# Building an antibody Fv against an Hcp1-family protein, change by change

The target is a type VI secretion system effector of the Hcp1 family, from Enterobacterales; the sequence may be one domain of it. The binder is an antibody Fv, made of a VH and a VL. Both the structures and the binding changes below are a model's predictions, and nobody has measured them.

Target sequence: MATESLFMQIDGIKGTVSNKGYEGWIAVENMNFGVYCSAKIDNASGQVNSDGVNFDAISFSKVMDTTSTQLSNMVAQGSNVKQIVIVKALFQGEKLVEALKLTYKNCVLNSYNFNAYSEGDVPSENLSFVFGQMTFETNMVEPDGKTSKQGPVGWNLVENTKL

Starting design: VH: EVQLVESGGGLVQPGGSLRLSCATSGFTFSDYDMSWVRQPPGKALEWLGFIRGEFDNYTTEYSASVKGRFSISRDNSQSILYLQMNTLRAEDSATYYCARLQDTPTENEYWGQGTSVTVSS VL: DIVMTQSPSSLAVSAGEKVTMSCKSSQSLLKEIGNIINLAWYQQKPGQSPKLLIYWADLRESGVPDRFTGSGSGTDFTLTINGVQAEDLAVYYCKQEYKLHTFGGGTKLELK

Structure prediction before any mutation:
Amino acid sequence: MATESLFMQIDGIKGTVSNKGYEGWIAVENMNFGVYCSAKIDNASGQVNSDGVNFDAISFSKVMDTTSTQLSNMVAQGSNVKQIVIVKALFQGEKLVEALKLTYKNCVLNSYNFNAYSEGDVPSENLSFVFGQMTFETNMVEPDGKTSKQGPVGWNLVENTKL
Amino acid sequence: EVQLVESGGGLVQPGGSLRLSCATSGFTFSDYDMSWVRQPPGKALEWLGFIRGEFDNYTTEYSASVKGRFSISRDNSQSILYLQMNTLRAEDSATYYCARLQDTPTENEYWGQGTSVTVSS
Amino acid sequence: DIVMTQSPSSLAVSAGEKVTMSCKSSQSLLKEIGNIINLAWYQQKPGQSPKLLIYWADLRESGVPDRFTGSGSGTDFTLTINGVQAEDLAVYYCKQEYKLHTFGGGTKLELK
């Protein structure tokens, strides 16, 4: 039986995940990642000019759990977080494959919100963070059933340099 | 592969000084907290202190037993951790280990093989 | 200063048996912010450097066999080896990381 999970580790925060290899991580419902660059071509030279690279803040959602009050407090205080790691984990036959691994360093959690109702389940909560540097790697199943690793590649937003 | 190799141990007289080195490779040294731990022959491990990585501005902390006599420093350009030991006493005789602490739960802790220090007249 | 007390000082058991050893701290190691218990367990085999087994009281370091289990909270902690093997012969140390670091005195595990 194949399973897919999105797990997050926030430095200094113990979550409730019990899956082997991710014990103490945080279960995440979704997340976003984006990077873009405004670029123009100089018609005279044919040279591409860039206005710089832009990385979106990372937004994610999770079900309210034992981490919720601490995370909300960290947003309120503007606390620095040394590292946040996000992994998309899947089983491929007998193997655990980390299809996606994102590592963010020098982070600040900058938003926390949820809606609660008199009926229904425990709320889902929405959070976001900004980061100083990141790395991005994937591990994909090829058509022949073997896995291939791509990356890691990285970027330092403070220095605007490739890692 | 992560490697940590201690050196600089040896025989020293009481009241003397000695500087130990821990040469590191296989990781971005400046990112990591590093620690020194000693073990007298046949006795328990004793934590001596640590020096933090770049995120925490390379600050240091020491155990009460060595504070004021020992100092930890790092050369991030050469990836070398140092332990300066002053005013040595017989009870400082031990095997000295350096360790790279977990940066996060996603990374393993690594230890060197140790270097022996004997304080004897 | 936080005092760490391990017991017993040594154990002798037969291969395949369940082994339990204790570590007690002089104060709580729970950091309520983050819900972290700052206790680690180390294994040191003869002639070797220490190896981290368990961190945050009950989480296994990568590569540590499932037979090693950490438990406990507050001030009382336990390392359990469920089905001791010959390669488990070692001295086991607990270490608090709540305020600076402190090792316990160790528990020596021997096979009969």

Residues are numbered sequentially along each chain, not by an antibody scheme.

## The starting design and how it sits

In the starting model, both chains meet a target surface rich in lysine. In VH, Asp31 and Asp33 of CDR-H1 form salt bridges with target Lys105 and Lys82. Phe55 of CDR-H2 rests against target Val81, Lys82 and Asn106. In CDR-H3, Asp103 pairs with target Lys82, Thr104 hydrogen-bonds target Gln83, Pro105 touches target Gln9 and Thr106 touches target Trp25.

In VL, CDR-L1 places Ile33 on target Gln70 and Ile36 on target Gly12 and Lys14, while Gly34 makes a backbone hydrogen bond with target Lys14. CDR-L2 surrounds that lysine with Trp56, Asp58 and Leu59, and Leu59 also reaches target Glu23 and Gly24. Asp66, in the framework, pairs with target Lys20.

Each design below is compared with the incumbent, the best design so far.

## VH p.Phe55Val

Does p.Phe55Val in VH favour binding or disfavour it?

Disfavours it, by a large predicted margin, so Phe55 stays. This CDR-H2 side chain covers target Val81, Lys82 and Asn106 in the incumbent. With valine, the model finds no placement it trusts. A likely reason is size: valine is smaller than phenylalanine and has no aromatic ring to cover the same patch.

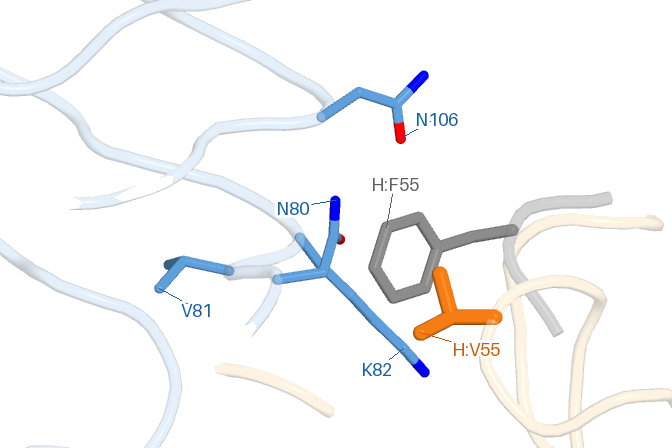
VH p.Phe55Val beside target Asn80, Val81, Lys82 and Asn106, with the old side chain in gray, the new one in orange and target residues in blue. In every panel, a dashed line is a polar contact in that particular model; the text counts only contacts that most of the models share.

## VH p.Asp31Tyr

Gain, loss or no change from p.Asp31Tyr in VH?

Loss, and a large one by the model's estimate; Asp31 is kept. In the incumbent this CDR-H1 residue forms a salt bridge with target Lys105. Tyrosine is neutral and cannot replace that charge pairing, which probably contributes to the fall. The variant's own position on the target is left unresolved.

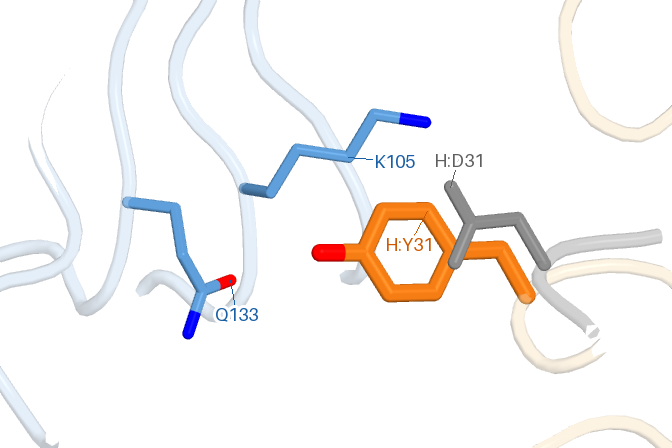
VH p.Asp31Tyr, with target Lys105 and Gln133.

## VL p.Ile33Ala, p.Trp56Phe and p.Asp58Gln

Rate p.Ile33Ala, p.Trp56Phe and p.Asp58Gln, made together in VL, as a modification to the binder's binding.

Harmful, most likely, and strongly so; none of the three is carried forward. Before the changes, Ile33 in CDR-L1 touches target Gln70, while Trp56 and Asp58 in CDR-L2 hold target Lys14, the first by packing and the second by a salt bridge. The set removes bulk at two positions and a negative charge at the third, which plausibly weakens the grip on Lys14. The model gives no dependable pose, and the trial cannot divide the blame.

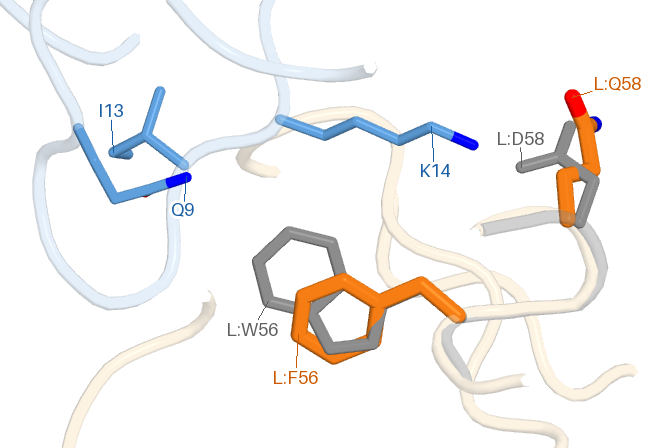
VL p.Trp56Phe and p.Asp58Gln laid onto the earlier design's pose, with target Gln9, Ile13 and Lys14.

## VL p.Leu59Ser

When comparing with the incumbent, could you kindly tell me if the p.Leu59Ser version in VL has improved binding to the target?

No, binding is predicted to decline, and by a lot, so Leu59 remains. This CDR-L2 leucine lies against target Lys14, Glu23 and Gly24. Serine is smaller and polar, so it probably gives up much of that nonpolar contact. Here too the model cannot settle on how the variant would bind.

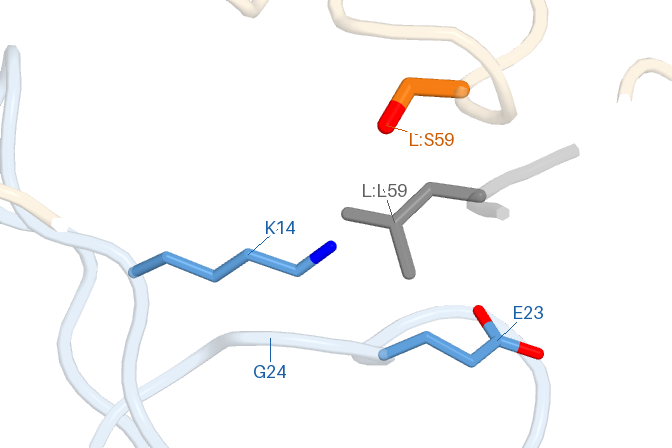
VL p.Leu59Ser near target Lys14, Glu23 and Gly24.

## VH p.Thr106Trp

I'm planning to introduce p.Thr106Trp in VH. What happens to binding?

Binding is expected to decrease, plainly though not drastically, and the incumbent keeps Thr106. This CDR-H3 threonine already touches target Trp25, so a second aromatic ring might look attractive. Yet the computed pose for tryptophan is too uncertain to read contacts from. Its much greater bulk may be hard to fit here.

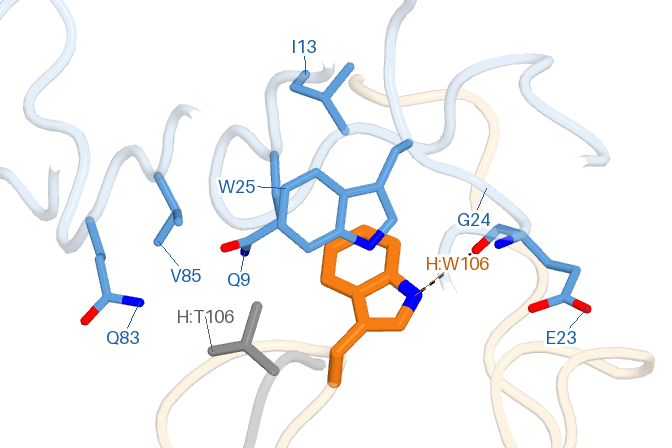
VH p.Thr106Trp, with target Gln9, Ile13, Glu23, Gly24, Trp25, Gln83 and Val85.

## VH p.Pro105Asn

Does p.Pro105Asn in VH favour binding or disfavour it?

Favours it, the model suggests, by a clear margin, and Asn105 joins the incumbent. Proline in CDR-H3 rests on target Gln9; asparagine comes only lightly near target Gln9, Asp11 and Gly12. Elsewhere, VL Trp56 gains contact with target Gly12, and VH Phe55 loses its contact with target Asn106. These small shifts do not fully explain the gain, though asparagine does bring a polar side chain to a polar stretch of target.

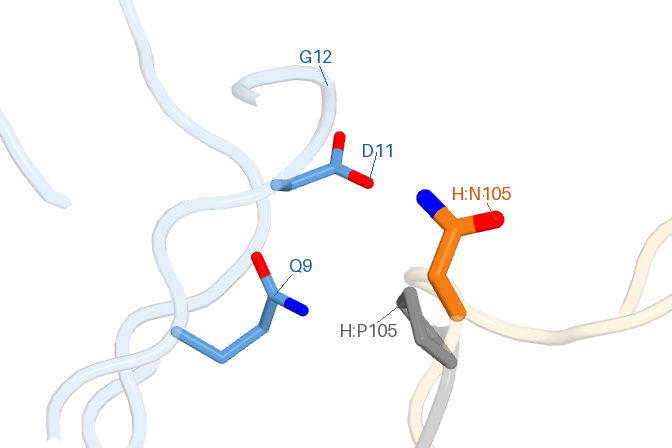
VH p.Pro105Asn by target Gln9, Asp11 and Gly12.

## VH p.Phe55Tyr with VL p.Arg60Ser

Gain, loss or no change from p.Phe55Tyr in VH together with p.Arg60Ser in VL?

Loss, a large one on prediction, and both changes are dropped. In the incumbent, Phe55 covers target Asn80, Val81 and Lys82, whereas Arg60 in CDR-L2 has no lasting contact with the target. Tyrosine keeps the ring but adds a polar hydroxyl, which may suit this spot poorly. Since the changes arrive together and the modelled pose is unreliable, that remains a guess.

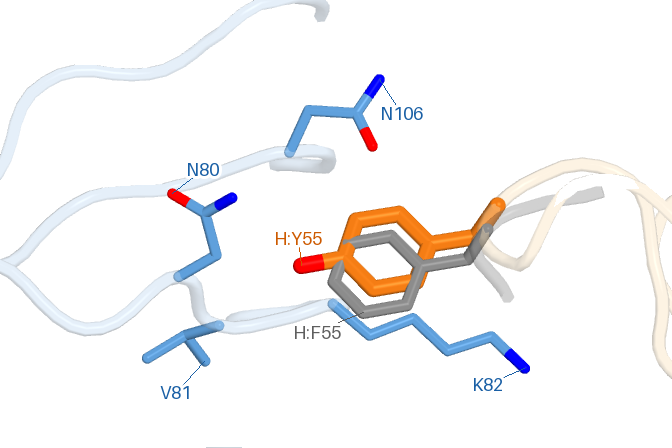
VH p.Phe55Tyr, with target Asn80, Val81, Lys82 and Asn106.

## VH p.Asn57Gly with VL p.Ile33Tyr and p.Glu61Tyr

Rate p.Asn57Gly in VH, combined with p.Ile33Tyr and p.Glu61Tyr in VL, as a modification to the binder's binding.

Beneficial, most likely, by a clear margin, and all three changes are carried forward. None makes a firm new contact itself: position 33 stays only loosely near target Gln70, and positions 57 and 61 touch nothing steadily before or after.

Instead the whole pose shifts. VH Thr104 now hydrogen-bonds target Asp11, and Asn105 bonds target Gln9 through its backbone and the backbone of target Ile10 through its side chain. In exchange, VH Asp31 loses its salt bridge with target Lys105, and Phe55 leaves target Val81 and Lys82. The new polar contacts of CDR-H3 may outweigh those losses, but which change causes the shift is unknown.

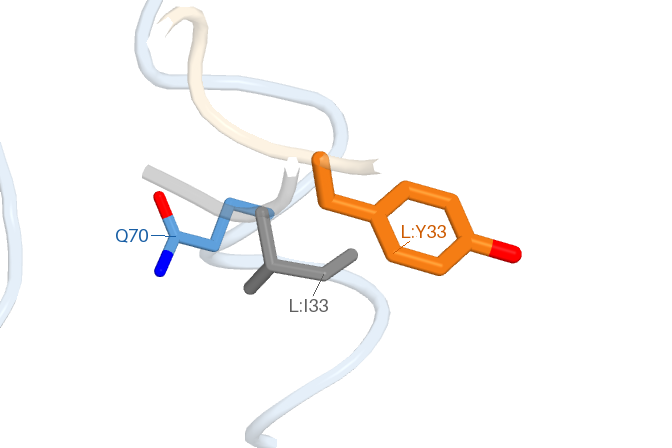
VL p.Ile33Tyr near target Gln70.

## VH p.Thr106Ser

When comparing with the incumbent, could you kindly tell me if the p.Thr106Ser version in VH has improved binding to the target?

No, binding is predicted to decline, by a plain margin, so threonine stays. In the shifted pose Thr106 packs on target Gln9, Asp11 and Gln83 and hydrogen-bonds Asp11. Serine keeps a hydroxyl and bonds target Gln9 and Gln83 instead, but it lacks threonine's methyl group and packs only on Gln9. The pose moves again, and the hydrogen bonds from Thr104 to target Asp11 and from Asn105 to target Gln9 and Ile10 are lost. That wider loss probably matters more than the new bonds.

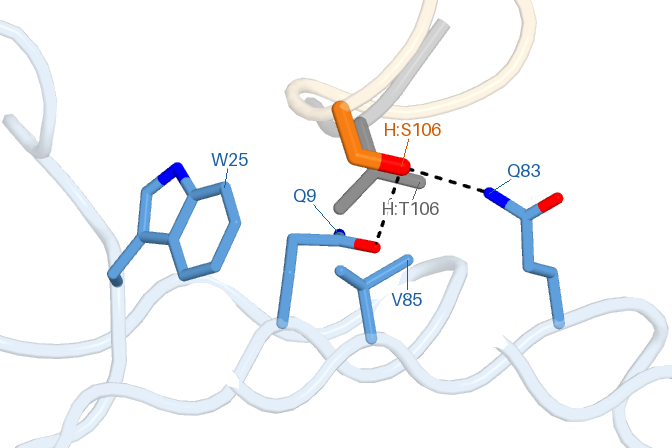
VH p.Thr106Ser, the old binder laid onto the new pose, with target Gln9, Trp25, Gln83 and Val85.

## VH p.Thr106Asn

I'm planning to introduce p.Thr106Asn in VH. What happens to binding?

Binding is expected to decrease sharply, and Thr106 is retained. Asparagine can hydrogen-bond, so polarity alone does not seem to be enough at this CDR-H3 position. It lacks threonine's pairing of a hydroxyl with a methyl group, which may be what serves contact with target Gln9, Asp11 and Gln83. The model offers no firm pose to test the idea.

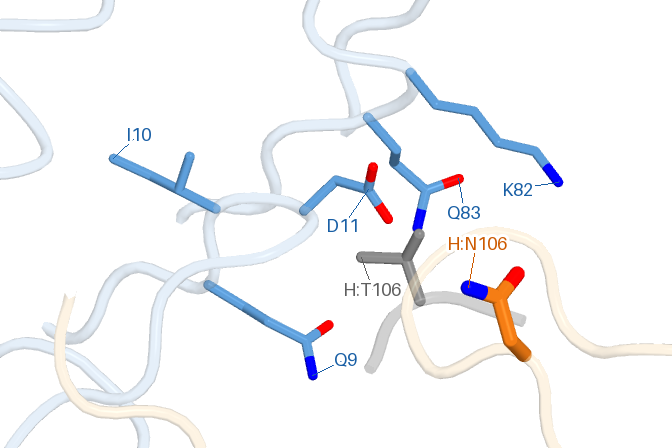
VH p.Thr106Asn laid onto the earlier design's pose, with target Gln9, Ile10, Asp11, Lys82 and Gln83.

## VH p.Glu107Asp

Does p.Glu107Asp in VH favour binding or disfavour it?

Neither, it seems; the prediction is about level, and the incumbent keeps Glu107. In CDR-H3, glutamate forms a salt bridge with target Lys82. Aspartate has the same charge on a shorter side chain and comes only loosely near that lysine. Keeping a negative charge close by may be enough to hold binding steady.

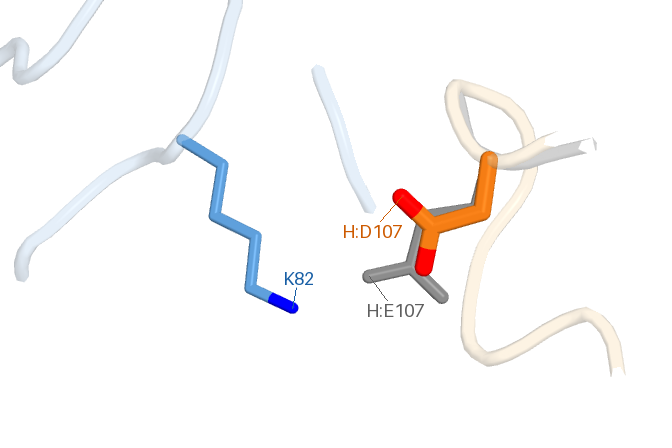
VH p.Glu107Asp facing target Lys82.

## VL p.Lys31Asn

Gain, loss or no change from p.Lys31Asn in VL?

Gain, a clear one according to the model, and Asn31 enters the incumbent. Lys31 in CDR-L1 has no steady contact, and Asn31 only comes near target Gln70. The firmer gains are at its neighbours: Tyr33 packs on target Thr69 and hydrogen-bonds target Asn73, and Asn35 hydrogen-bonds the backbone of target Thr66. Swapping a long charged side chain for a short neutral one may help the loop settle on the target.

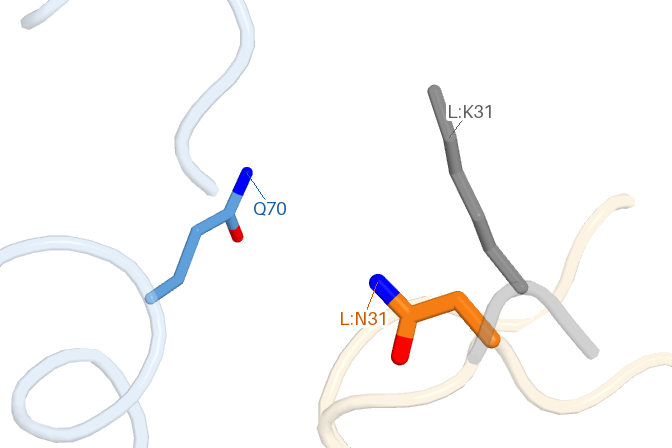
VL p.Lys31Asn, with target Gln70.

## VH p.Asn108Gly with VL p.Asn38Arg

Rate p.Asn108Gly in VH, paired with p.Asn38Arg in VL, as a modification to the binder's binding.

Beneficial, most likely, again clearly, and both changes are carried forward. Neither position, one in CDR-H3 and one in CDR-L1, steadily touches the target before or after. The one contact gained is a hydrogen bond from VL Asn35 to target Gln70. The contacts do not explain how the changes help, nor which of them matters.

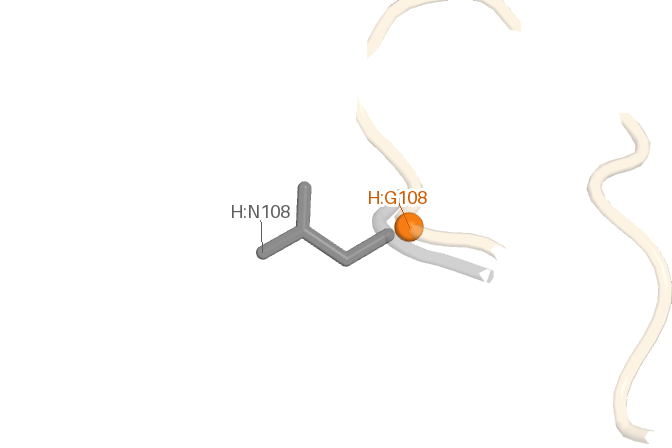
VH p.Asn108Gly, where no target residue is close enough to be drawn.

## VH p.Asn105Trp and p.Thr106Tyr

When comparing with the incumbent, could you kindly tell me if the version with p.Asn105Trp and p.Thr106Tyr in VH has improved binding to the target?

No, binding is predicted to decline greatly, and both changes are rejected. In the incumbent, Asn105 hydrogen-bonds the backbone of target Ile10, Gly12 and Ile13, and Thr106 holds target Gln9 and Asp11. Afterwards, Trp105 packs on target Gln9 and Gly24, while Tyr106 reaches target Trp25, Val85 and Lys101.

The pose moves. Salt bridges from Asp31 and Asp33 to target Lys105 and Lys82 appear, but Thr104 loses target Asp11 and Glu107 loses target Lys82. The new contacts probably do not repay the lost polar network.

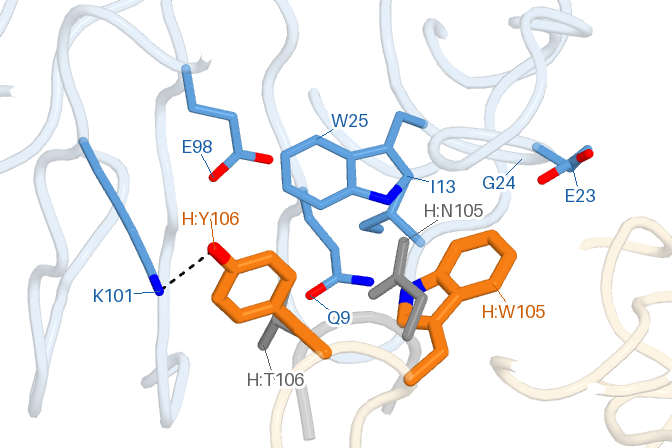
VH p.Asn105Trp and p.Thr106Tyr, the old binder laid onto the new pose, with target Gln9, Ile13, Glu23, Gly24, Trp25, Glu98 and Lys101.

## VH p.Thr104Leu and p.Asn105Met with VL p.Tyr33Asn

I'm planning to introduce p.Thr104Leu and p.Asn105Met in VH, along with p.Tyr33Asn in VL. What happens to binding?

Binding is expected to decrease, by a wide margin, and the incumbent is unchanged. Leu104 and Met105 still pack on the target, but the hydrogen bonds of Thr104 to target Asp11 and of Asn105 to the target backbone disappear. Asn33 keeps target Gln70 and loses Asn73. Nonpolar side chains cannot replace those bonds, a plausible reason for the drop, although the shares of the three changes cannot be separated.

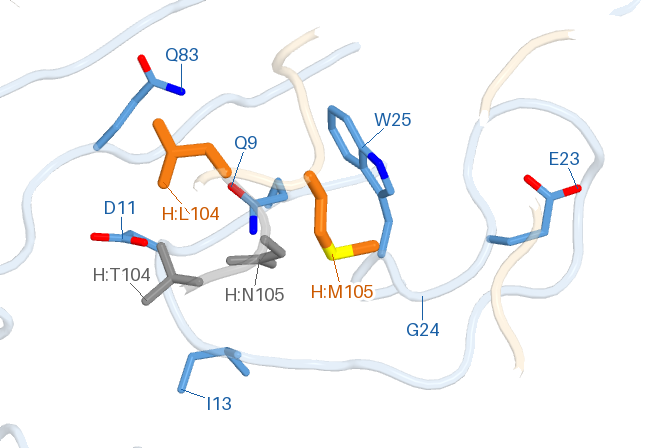
VH p.Thr104Leu and p.Asn105Met, with target Gln9, Asp11, Ile13, Glu23, Gly24, Trp25 and Gln83.

## VH p.Phe55Trp with VL p.Tyr33Trp and p.Asn35Phe

Does p.Phe55Trp in VH, with p.Tyr33Trp and p.Asn35Phe in VL, favour binding or disfavour it?

Disfavours it, strongly, on the model's reckoning, so none of the three is kept. Phe55 has no steady contact in the incumbent, so the likelier losses are in CDR-L1. There Tyr33 packs on target Gln70 and Asn73 and hydrogen-bonds Asn73, while Asn35 hydrogen-bonds target Gln70 and the backbone of target Thr66. Phenylalanine cannot make side-chain hydrogen bonds like asparagine's. No trustworthy pose emerges to confirm this.

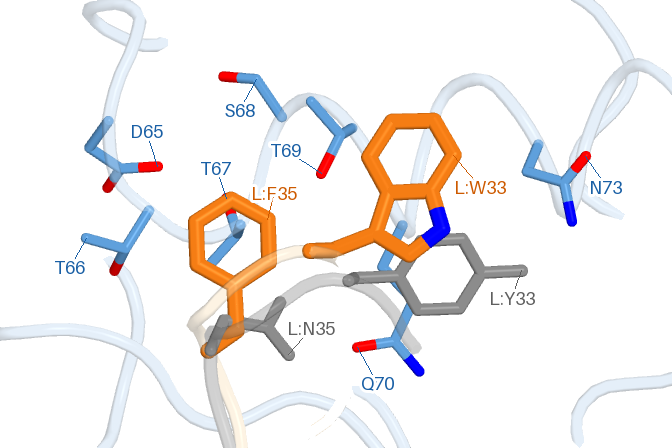
VL p.Tyr33Trp and p.Asn35Phe laid onto the earlier design's pose, with target Asp65, Thr66, Thr67, Ser68, Thr69, Gln70 and Asn73.

## The best design

The best design overall is the incumbent formed when VH p.Asn108Gly and VL p.Asn38Arg were added. It also carries p.Pro105Asn and p.Asn57Gly in VH, and p.Ile33Tyr, p.Glu61Tyr and p.Lys31Asn in VL. Its predicted binding is far better than the starting design's, and its modelled interface is confident.

Final design: VH: EVQLVESGGGLVQPGGSLRLSCATSGFTFSDYDMSWVRQPPGKALEWLGFIRGEFDGYTTEYSASVKGRFSISRDNSQSILYLQMNTLRAEDSATYYCARLQDTNTEGEYWGQGTSVTVSS VL: DIVMTQSPSSLAVSAGEKVTMSCKSSQSLLNEYGNIIRLAWYQQKPGQSPKLLIYWADLRYSGVPDRFTGSGSGTDFTLTINGVQAEDLAVYYCKQEYKLHTFGGGTKLELK

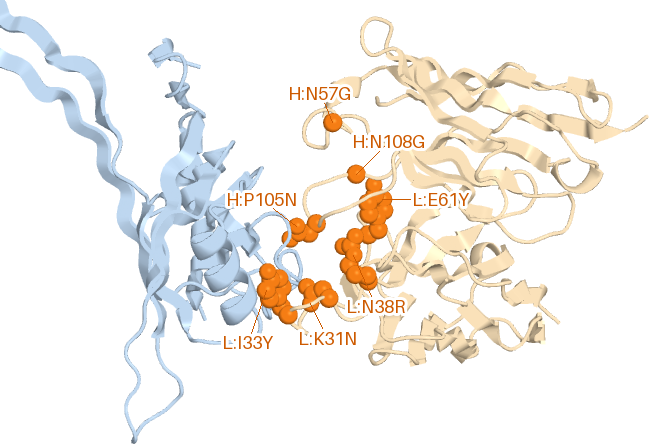
The whole final complex, with the target in pale blue, the binder in pale orange and the side chains that differ from the start as orange spheres.

## What this target wants from a binder

The predictions favour a polar CDR-H3 against the target loop from Gln9 to Ile13. Thr104 and Thr106 bond Asp11, and Asn105 bonds the backbone of Ile10, Gly12 and Ile13. At 106, serine, asparagine and tryptophan each do worse alone, so threonine looks hard to replace. Large or nonpolar residues at 104 and 105 look unwise, though they were tried only in combinations. At 107, a negative charge facing Lys82 seems sufficient.

In VL, CDR-L2 should keep nonpolar bulk at Leu59, where serine alone is costly. Trp56 and Asp58 probably deserve keeping around Lys14, with the aromatic ring and the negative charge each doing part of the work, but they were changed only together. In CDR-L1, Tyr33 and Asn35 suit the polar helix residues Gln70 and Asn73 and the backbone of Thr66, and a short neutral residue at 31 is favoured over lysine.

VH Asp31 and Phe55 are less certain. Replacing either was costly in the early pose, yet the best design has no steady contact from them. Caution favours leaving both alone.